# A helical minibinder for a glutamyl-tRNA amidotransferase

A glycine on one target helix leaves a bare patch of backbone, with methionine and leucine side chains nearby. This patch belongs to a glutamyl-tRNA amidotransferase from Candidatus Berkelbacteria, for which a 63-residue minibinder is designed here. All structures and binding effects are computed, and none is measured.

Target sequence: MLEEKINTDLITALKAKDVLKTSVLRLIKASIENKKIINHGEIDDDQILLVIKTELKQANETLDSLEKNDRDTQEQSAKIAVIKSYLPKQMEKNELEEIIASAIKSTNAQGISDMGKVIGQVMLQVKGQADGSVVSKIVKEKLS

Starting binder: SEEEFREALEKFANAAFGIYQLAKNNGDDPESRETIKELLEIFVKYFKKVIKLAEELDKEKNQ

Backbone model:
Amino acid sequence: MLEEKINTDLITALKAKDVLKTSVLRLIKASIENKKIINHGEIDDDQILLVIKTELKQANETLDSLEKNDRDTQEQSAKIAVIKSYLPKQMEKNELEEIIASAIKSTNAQGISDMGKVIGQVMLQVKGQADGSVVSKIVKEKLS
Amino acid sequence: SEEEFREALEKFANAAFGIYQLAKNNGDDPESRETIKELLEIFVKYFKKVIKLAEELDKEKNQ
Repeated sequence: MLEEKINTDLITALKAKDVLKTSVLRLIKASIENKKIINHGEIDDDQILLVIKTELKQANETLDSLEKNDRDTQEQSAKIAVIKSYLPKQMEKNELEEIIASAIKSTNAQGISDMGKVIGQVMLQVKGQADGSVVSKIVKEKLS
Repeated sequence: SEEEFREALEKFANAAFGIYQLAKNNGDDPESRETIKELLEIFVKYFKKVIKLAEELDKEKNQ
């Protein structure tokens, strides 16, 4: 599903002579194919989303380096926007905090010894719309 | 007591659940690995407690 969308969008970008989008989609496709080699077979949409998230993280690191060196960031920012368009809408912080607060209440979590149940329920519910490091940080803060 | 045993078992299982859900898609992330380590410490603590309480309950049954 997601891989087919990426392949279709690459063809569309090529026909439209959208050089920037073509370059981004080729990079994502190459990373997907490399993941298939590592996995010894096909990969599902969840694994493709992880590949895309890794590409986004690397693209943001490049943007930060360009900013530190006072370089033009316009092209890199446009590449980041293309990558983001293939990810599910990321959950807003206030929505995530509400989900975490509800999970703490429903599990009767009293402290750090209960954080596993809270983290586990929240991760299951958000399913890639929030990073585990963000969830873990907020859960620890609220149970401290 | 049986209540203590069930409580320890629940905390052990909840730590394992948190570890699994976090590691599934976040194992590459250093901050997530640190949280997984913390959850492993909780897991080990309650794993040992479950074993101890199970042995105590078996002794009570054999009286």

Initially, the binder's first helix places F17 and Q21 over that glycine, target G120, while binder K11 pairs with target D114. The second helix rests L39 and I42 on target M115, and a loop joins the two helices. Each round mutates the best binder so far, called the reference, and is judged against it.

## The first helix and the glycine patch

Round 1 combines N14→M, F17→V, D29→E and E31→R. For this variant, predicted affinity falls sharply, and no reliable binding arrangement emerges. In the reference, binder N14 lies against target K117 and F17 covers target G120 and Q121, whereas D29 and E31 only graze target S133. Valine may be too short to replace the ring, but no mutation is tested separately.

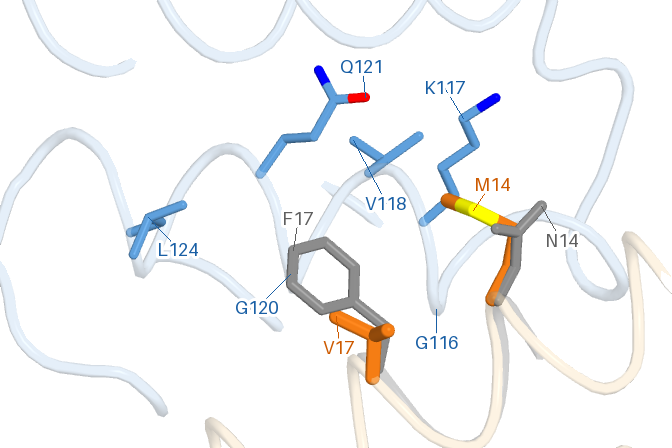
N14→M and F17→V are overlaid on the reference pose near target K117, G120 and Q121, with old side chains gray, new ones orange and target residues blue. Here and below, any dashes link polar atoms that lie close in one sampled model; the text goes by what most predictions agree on, which may be fewer bonds.

In round 2, grafting F17→Y onto the reference loosens its predicted grip. Tyrosine still covers target G120 but no longer meets Q121. Binder Q21 also leaves target L124, although binder Y46 gains contact with target S113. The added hydroxyl finds no hydrogen-bond partner on the target, suggesting that a purely nonpolar ring fits better.

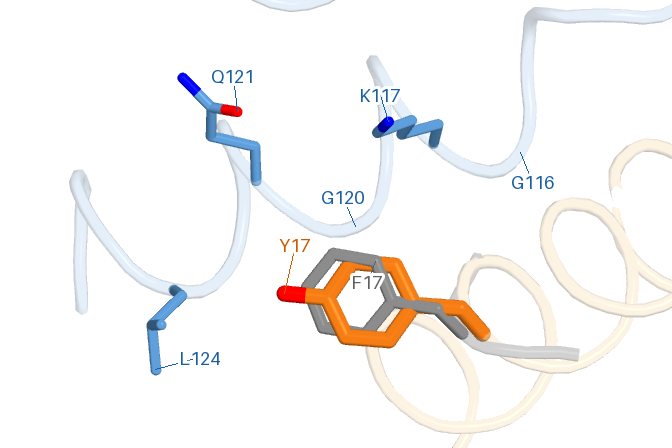
F17→Y is shown with target G120, Q121 and L124.

Round 3 introduces Q21→A, K24→R, N25→Y and S32→T, which together produce a predicted gain in binding. Binder A21 stays over target G120 and contacts M123 in place of L124. Binder R24 forms salt bridges with target D44 and D46, where lysine had no stable partner. Binder N25 met only target L50, but Y25 spreads across target D46, M123, L124 and K127, with a backbone hydrogen bond to K53. Binder T32 gives up the serine's hydrogen bond to the target S133 backbone.

Broader nonpolar coverage and complementary charges plausibly explain the gain, though individual contributions are unresolved. All four mutations enter the reference.

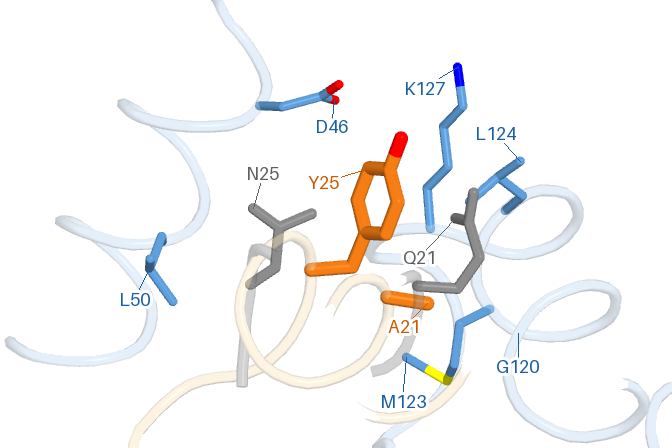
N25→Y and Q21→A are shown with target D46, L50, G120, M123, L124 and K127.

## Along the second helix

Round 4 makes A54→G, and the modelled interaction is essentially undisturbed. Neither residue maintains contact with the target. Glycine generally destabilizes helices, but no cost is apparent here, and alanine is retained.

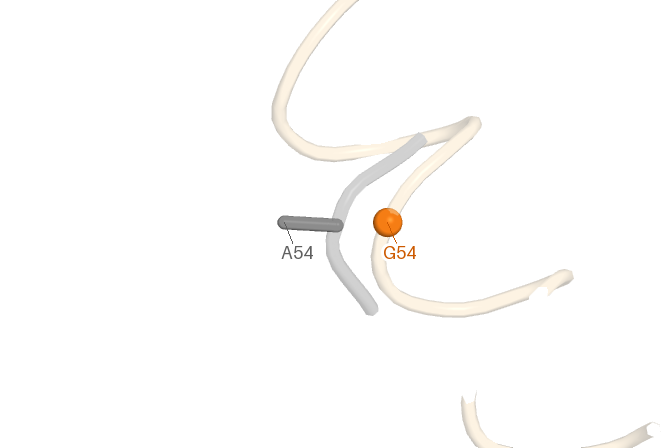
A54→G is shown with no target residue close enough to draw.

Once E60→S is made in round 5, the binder is expected to hold about as tightly as the reference. This position near the binder's C-terminus is away from the interface, so its charge has no target partner to lose. The reference stands.

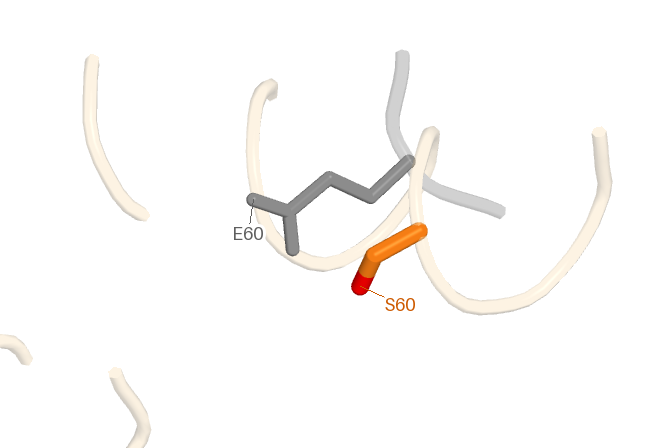
E60→S is shown, too far from the target for any of its residues to appear.

For the E31→D variant of round 6, predicted affinity stays about level. Glutamate rests on target S133, which the shorter aspartate only brushes, and a backbone hydrogen bond between binder D28 and target K57 disappears. Both contacts appear dispensable, and the mutation is not adopted.

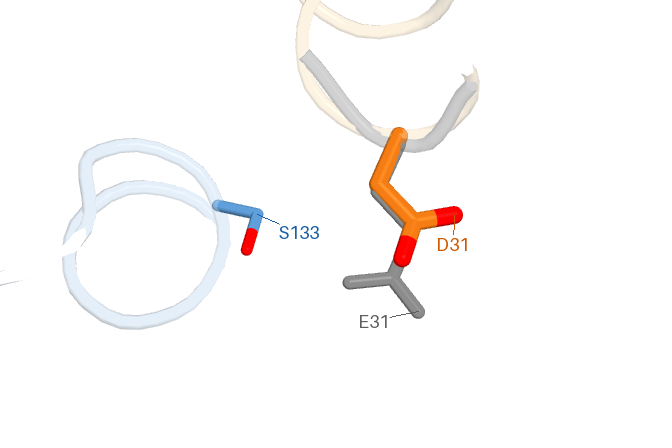
E31→D is shown beside target S133.

In round 7, placing L39→F in the reference greatly loosens its predicted grip. The binder's leucine sits against target M115, whereas the variant has no dependable bound pose. Both side chains are hydrophobic, so the likely problem is shape: a broad, rigid ring may not fit where leucine does.

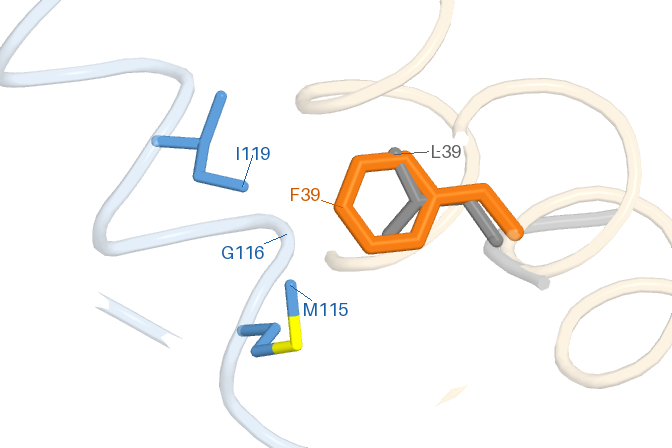
L39→F is shown with target M115, G116 and I119.

## Where the helices meet the target

Introduced together in round 8, K11→R, Y20→I, L22→A and E38→M produce a large predicted loss in binding, leaving the pose uncertain. In the reference, binder K11 bonds to target S113 and D114, L22 nestles among target I119, M123 and G132, and E38 pairs with target K140. Binder Y20 has no lasting target contact. Trimming the leucine and neutralizing the glutamate could both be costly, but their effects cannot be separated.

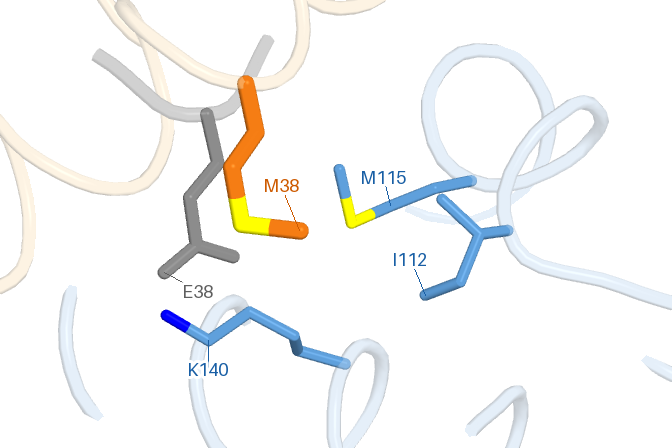
E38→M is shown with target I112, M115 and K140.

Round 9 tests G18→A, which undermines the computed interaction. Binder G18 approaches closely enough for a hydrogen bond between its backbone and that of target G116. Alanine instead presses against target G116 and I119. Binder N26 gains a hydrogen bond to target D131, but binder F17, A21 and Y25 lose contact with target Q121, G120 and L124, respectively. Even a methyl group seems to wedge the helices apart, so glycine stays.

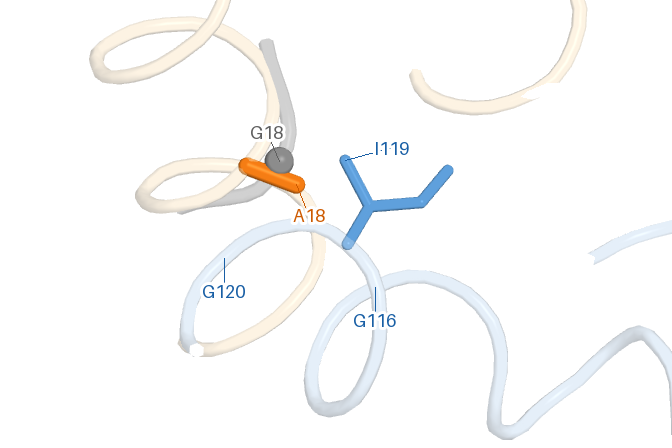
G18→A is shown with target G116, I119 and G120.

## The loop and its neighbors

Once N26→D is made in round 10, the binder is predicted to grip more tightly than the reference. Aspartate keeps the asparagine's hydrogen bond to the target G132 backbone, adds one to the S133 backbone, and forms a salt bridge with target K53. These gains apparently outweigh its proximity to the negative target D131. Nearby, binder D28 exchanges its bond to target K57 for a salt bridge with target K35, and binder T32 bonds to the target S133 backbone. D26 is carried forward.

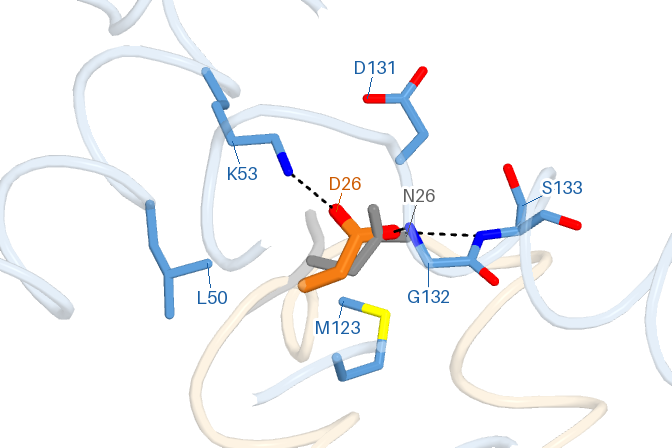
N26→D is shown with target K53, D131, G132 and S133.

For the D28→G variant of round 11, predicted affinity falls. Glycine cannot form the salt bridge with target K35 and only skims target K57. Binder D26 also loses its pairing with target K53, and new contacts, including a hydrogen bond from binder D29 to target S133, do not compensate. Lost charge and a more flexible loop may both contribute.

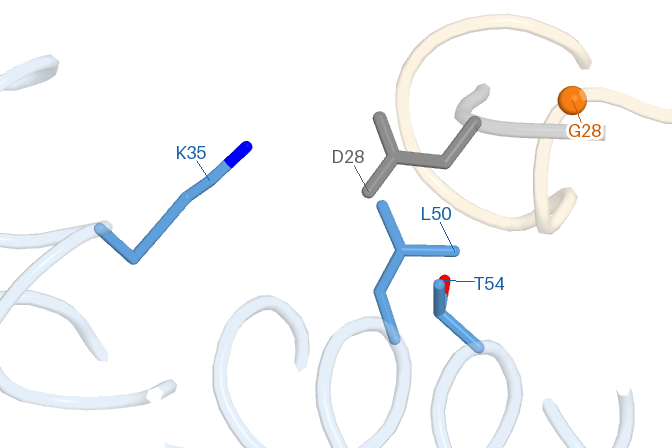
D28→G is shown with target K35, L50 and T54.

In round 12, grafting T35→V onto the reference leaves its predicted grip about unchanged. Both binder residues lie against target S136, while binder D26 trades its hydrogen bond to target S133 for contact with D131. Valine matches threonine's branched shape, suggesting that the hydroxyl matters little. Threonine remains.

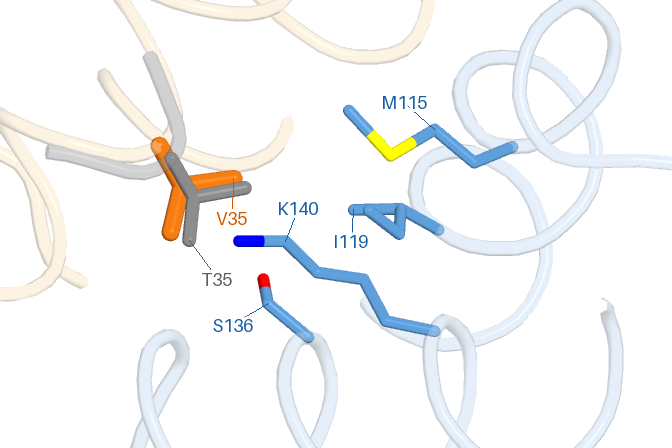
T35→V is shown with target M115, I119, S136 and K140.

Round 13 introduces R24→E, Y25→Q, E31→Q and I42→L, producing a large loss in predicted binding. Binder E24 forfeits the salt bridges to target D44 and D46, whose charge it now shares. Binder Q25 keeps target M123 and bonds to the A130 and G132 backbones, but abandons D46, L124 and K127. Binder Q31 and L42 rest on target S133 and S113, respectively, and binder D26 separates from target K53. The charge reversal and missing ring are plausible causes, though neither is isolated.

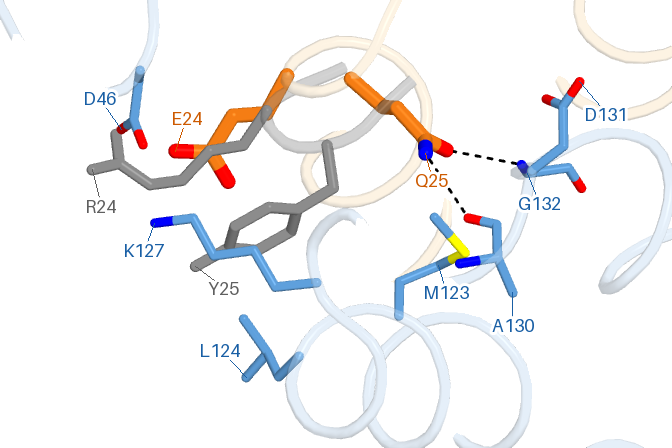
Y25→Q and R24→E are shown with target D46, M123, L124, K127, A130 and G132.

## Side chains across the binding face

Round 14 makes L22→M, and the modelled interaction weakens. Methionine meets the same target residues as leucine, I119, M123 and G132, so its own contacts do not explain the result. Binder T35 and I42 gain contacts, but the hydrogen bonds from binder Y25 to target K53 and from binder T32 to target S133 vanish. Leucine's branched shape may seat this region more precisely.

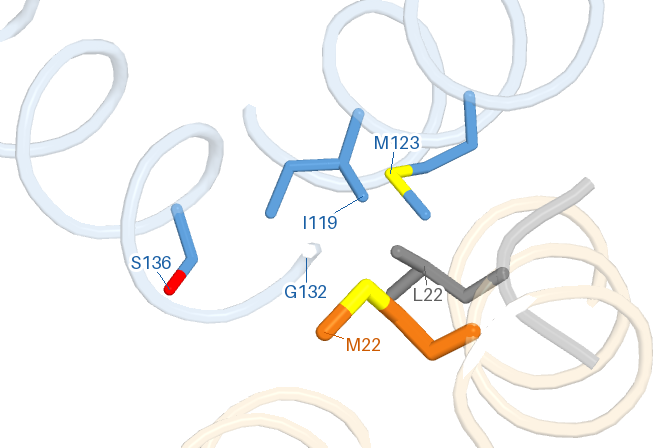
L22→M is shown with target I119, M123, G132 and S136.

Once N14→K, L22→A, D28→Q and L39→R are made in round 15, the binder is expected to grip far more loosely, and no credible pose is found. Binder position 14 becomes positive beside target K117, and position 28 loses the charge that paired with target K35. Position 22 loses most of its nonpolar bulk, while position 39 brings a charge to target M115. Any of these could contribute.

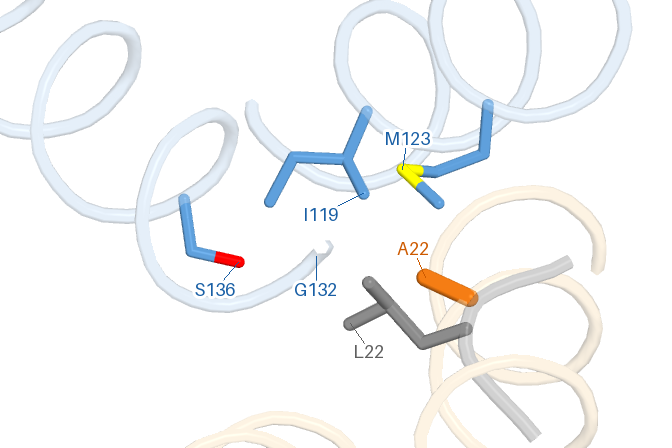
L22→A is overlaid on the reference pose with target I119, M123, G132 and S136.

Round 16 combines A13→R, A21→M, E31→G and E55→K, and predicted affinity falls. Binder positions 13 and 55 remain clear of the target, and position 31 still only grazes target S133. Binder M21 adds target L124 to the alanine's contacts, but binder F17 and Y25 both lose that leucine, and binder K11 loses its hydrogen bond to target S113. Methionine may crowd its neighbors, although the other mutations could also matter.

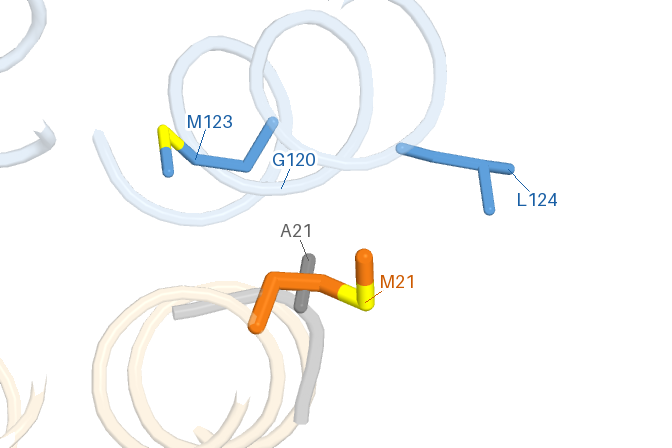
A21→M is shown with target G120, M123 and L124.

In round 17, grafting F17→L, A23→T, D26→S and L39→A onto the reference greatly loosens its predicted grip. Binder L17 keeps target G120 but not Q121 or L124. Binder S26 lacks the aspartate's salt bridge and backbone hydrogen bonds, and A39 scarcely reaches target M115. Binder position 23 stays at the fringe of target L50. The smaller side chains seem to thin the interface in several places at once, so no single cause emerges.

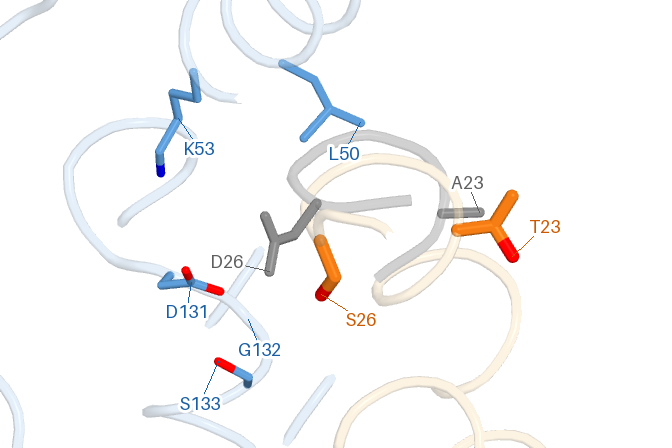
D26→S and A23→T are shown with target L50, K53, D131, G132 and S133.

Introduced into the reference in round 18, F12→M produces a predicted gain in binding. Neither residue at this position in the binder's first helix holds a target contact, so the interface does not explain the gain. Altered packing within the binder is one possibility. The mutation is kept.

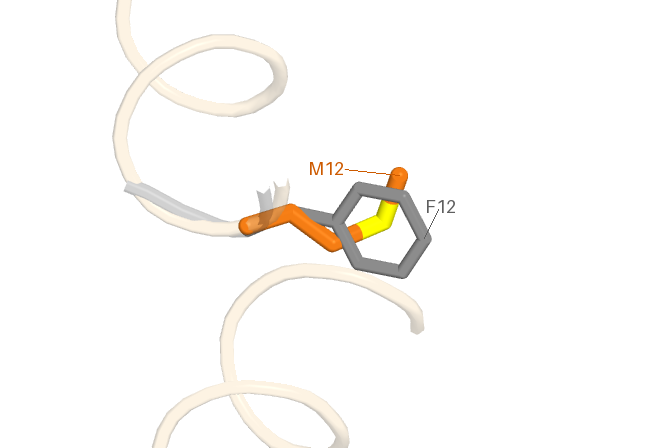
F12→M is shown with no target residue near enough to include.

## The interface as a whole

The best design is the round 18 variant, carrying F12→M, Q21→A, K24→R, N25→Y, N26→D and S32→T. It is predicted to bind far better than the starting binder, and its interface is modelled with confidence.

Final binder: SEEEFREALEKMANAAFGIYALARYDGDDPETRETIKELLEIFVKYFKKVIKLAEELDKEKNQ

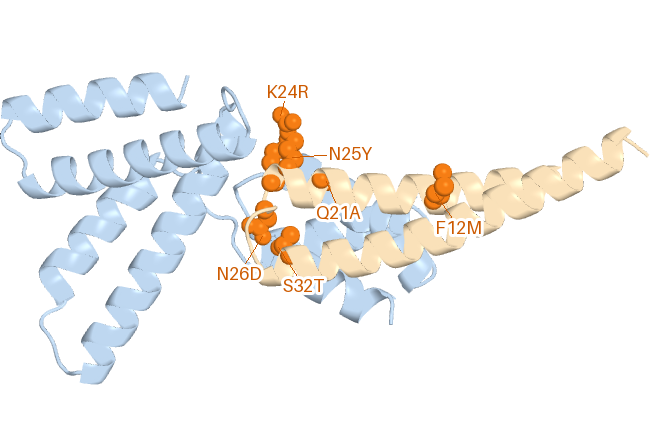
The final complex shows the target in pale blue and the binder in pale orange, with side chains that differ from the start as orange spheres.

The predictions favor a close fit along the target helix bearing G116 and G120. On the binder, this means glycine at 18, phenylalanine at 17, and leucines at 22 and 39 against target I119, M123 and M115. A small residue at 21 and tyrosine at 25 also appear suitable, although they are tested only alongside other mutations.

Around this center, the predictions favor complementary charges. Binder D26 and D28 meet target K53 and K35, with D26 also bonding to the backbone of target G132 and S133. With less direct evidence, binder R24 suits target D44 and D46, K11 suits target D114, and E38 suits target K140. Methionine is preferred to phenylalanine at binder position 12 for reasons that remain unclear, while positions 31, 35, 54 and 60 tolerate the single substitutions tried.

The predictions argue against added bulk at binder positions 18 and 39, a hydroxyl on the ring at 17, methionine at 22, and removal of the loop's negative charges at 26 and 28.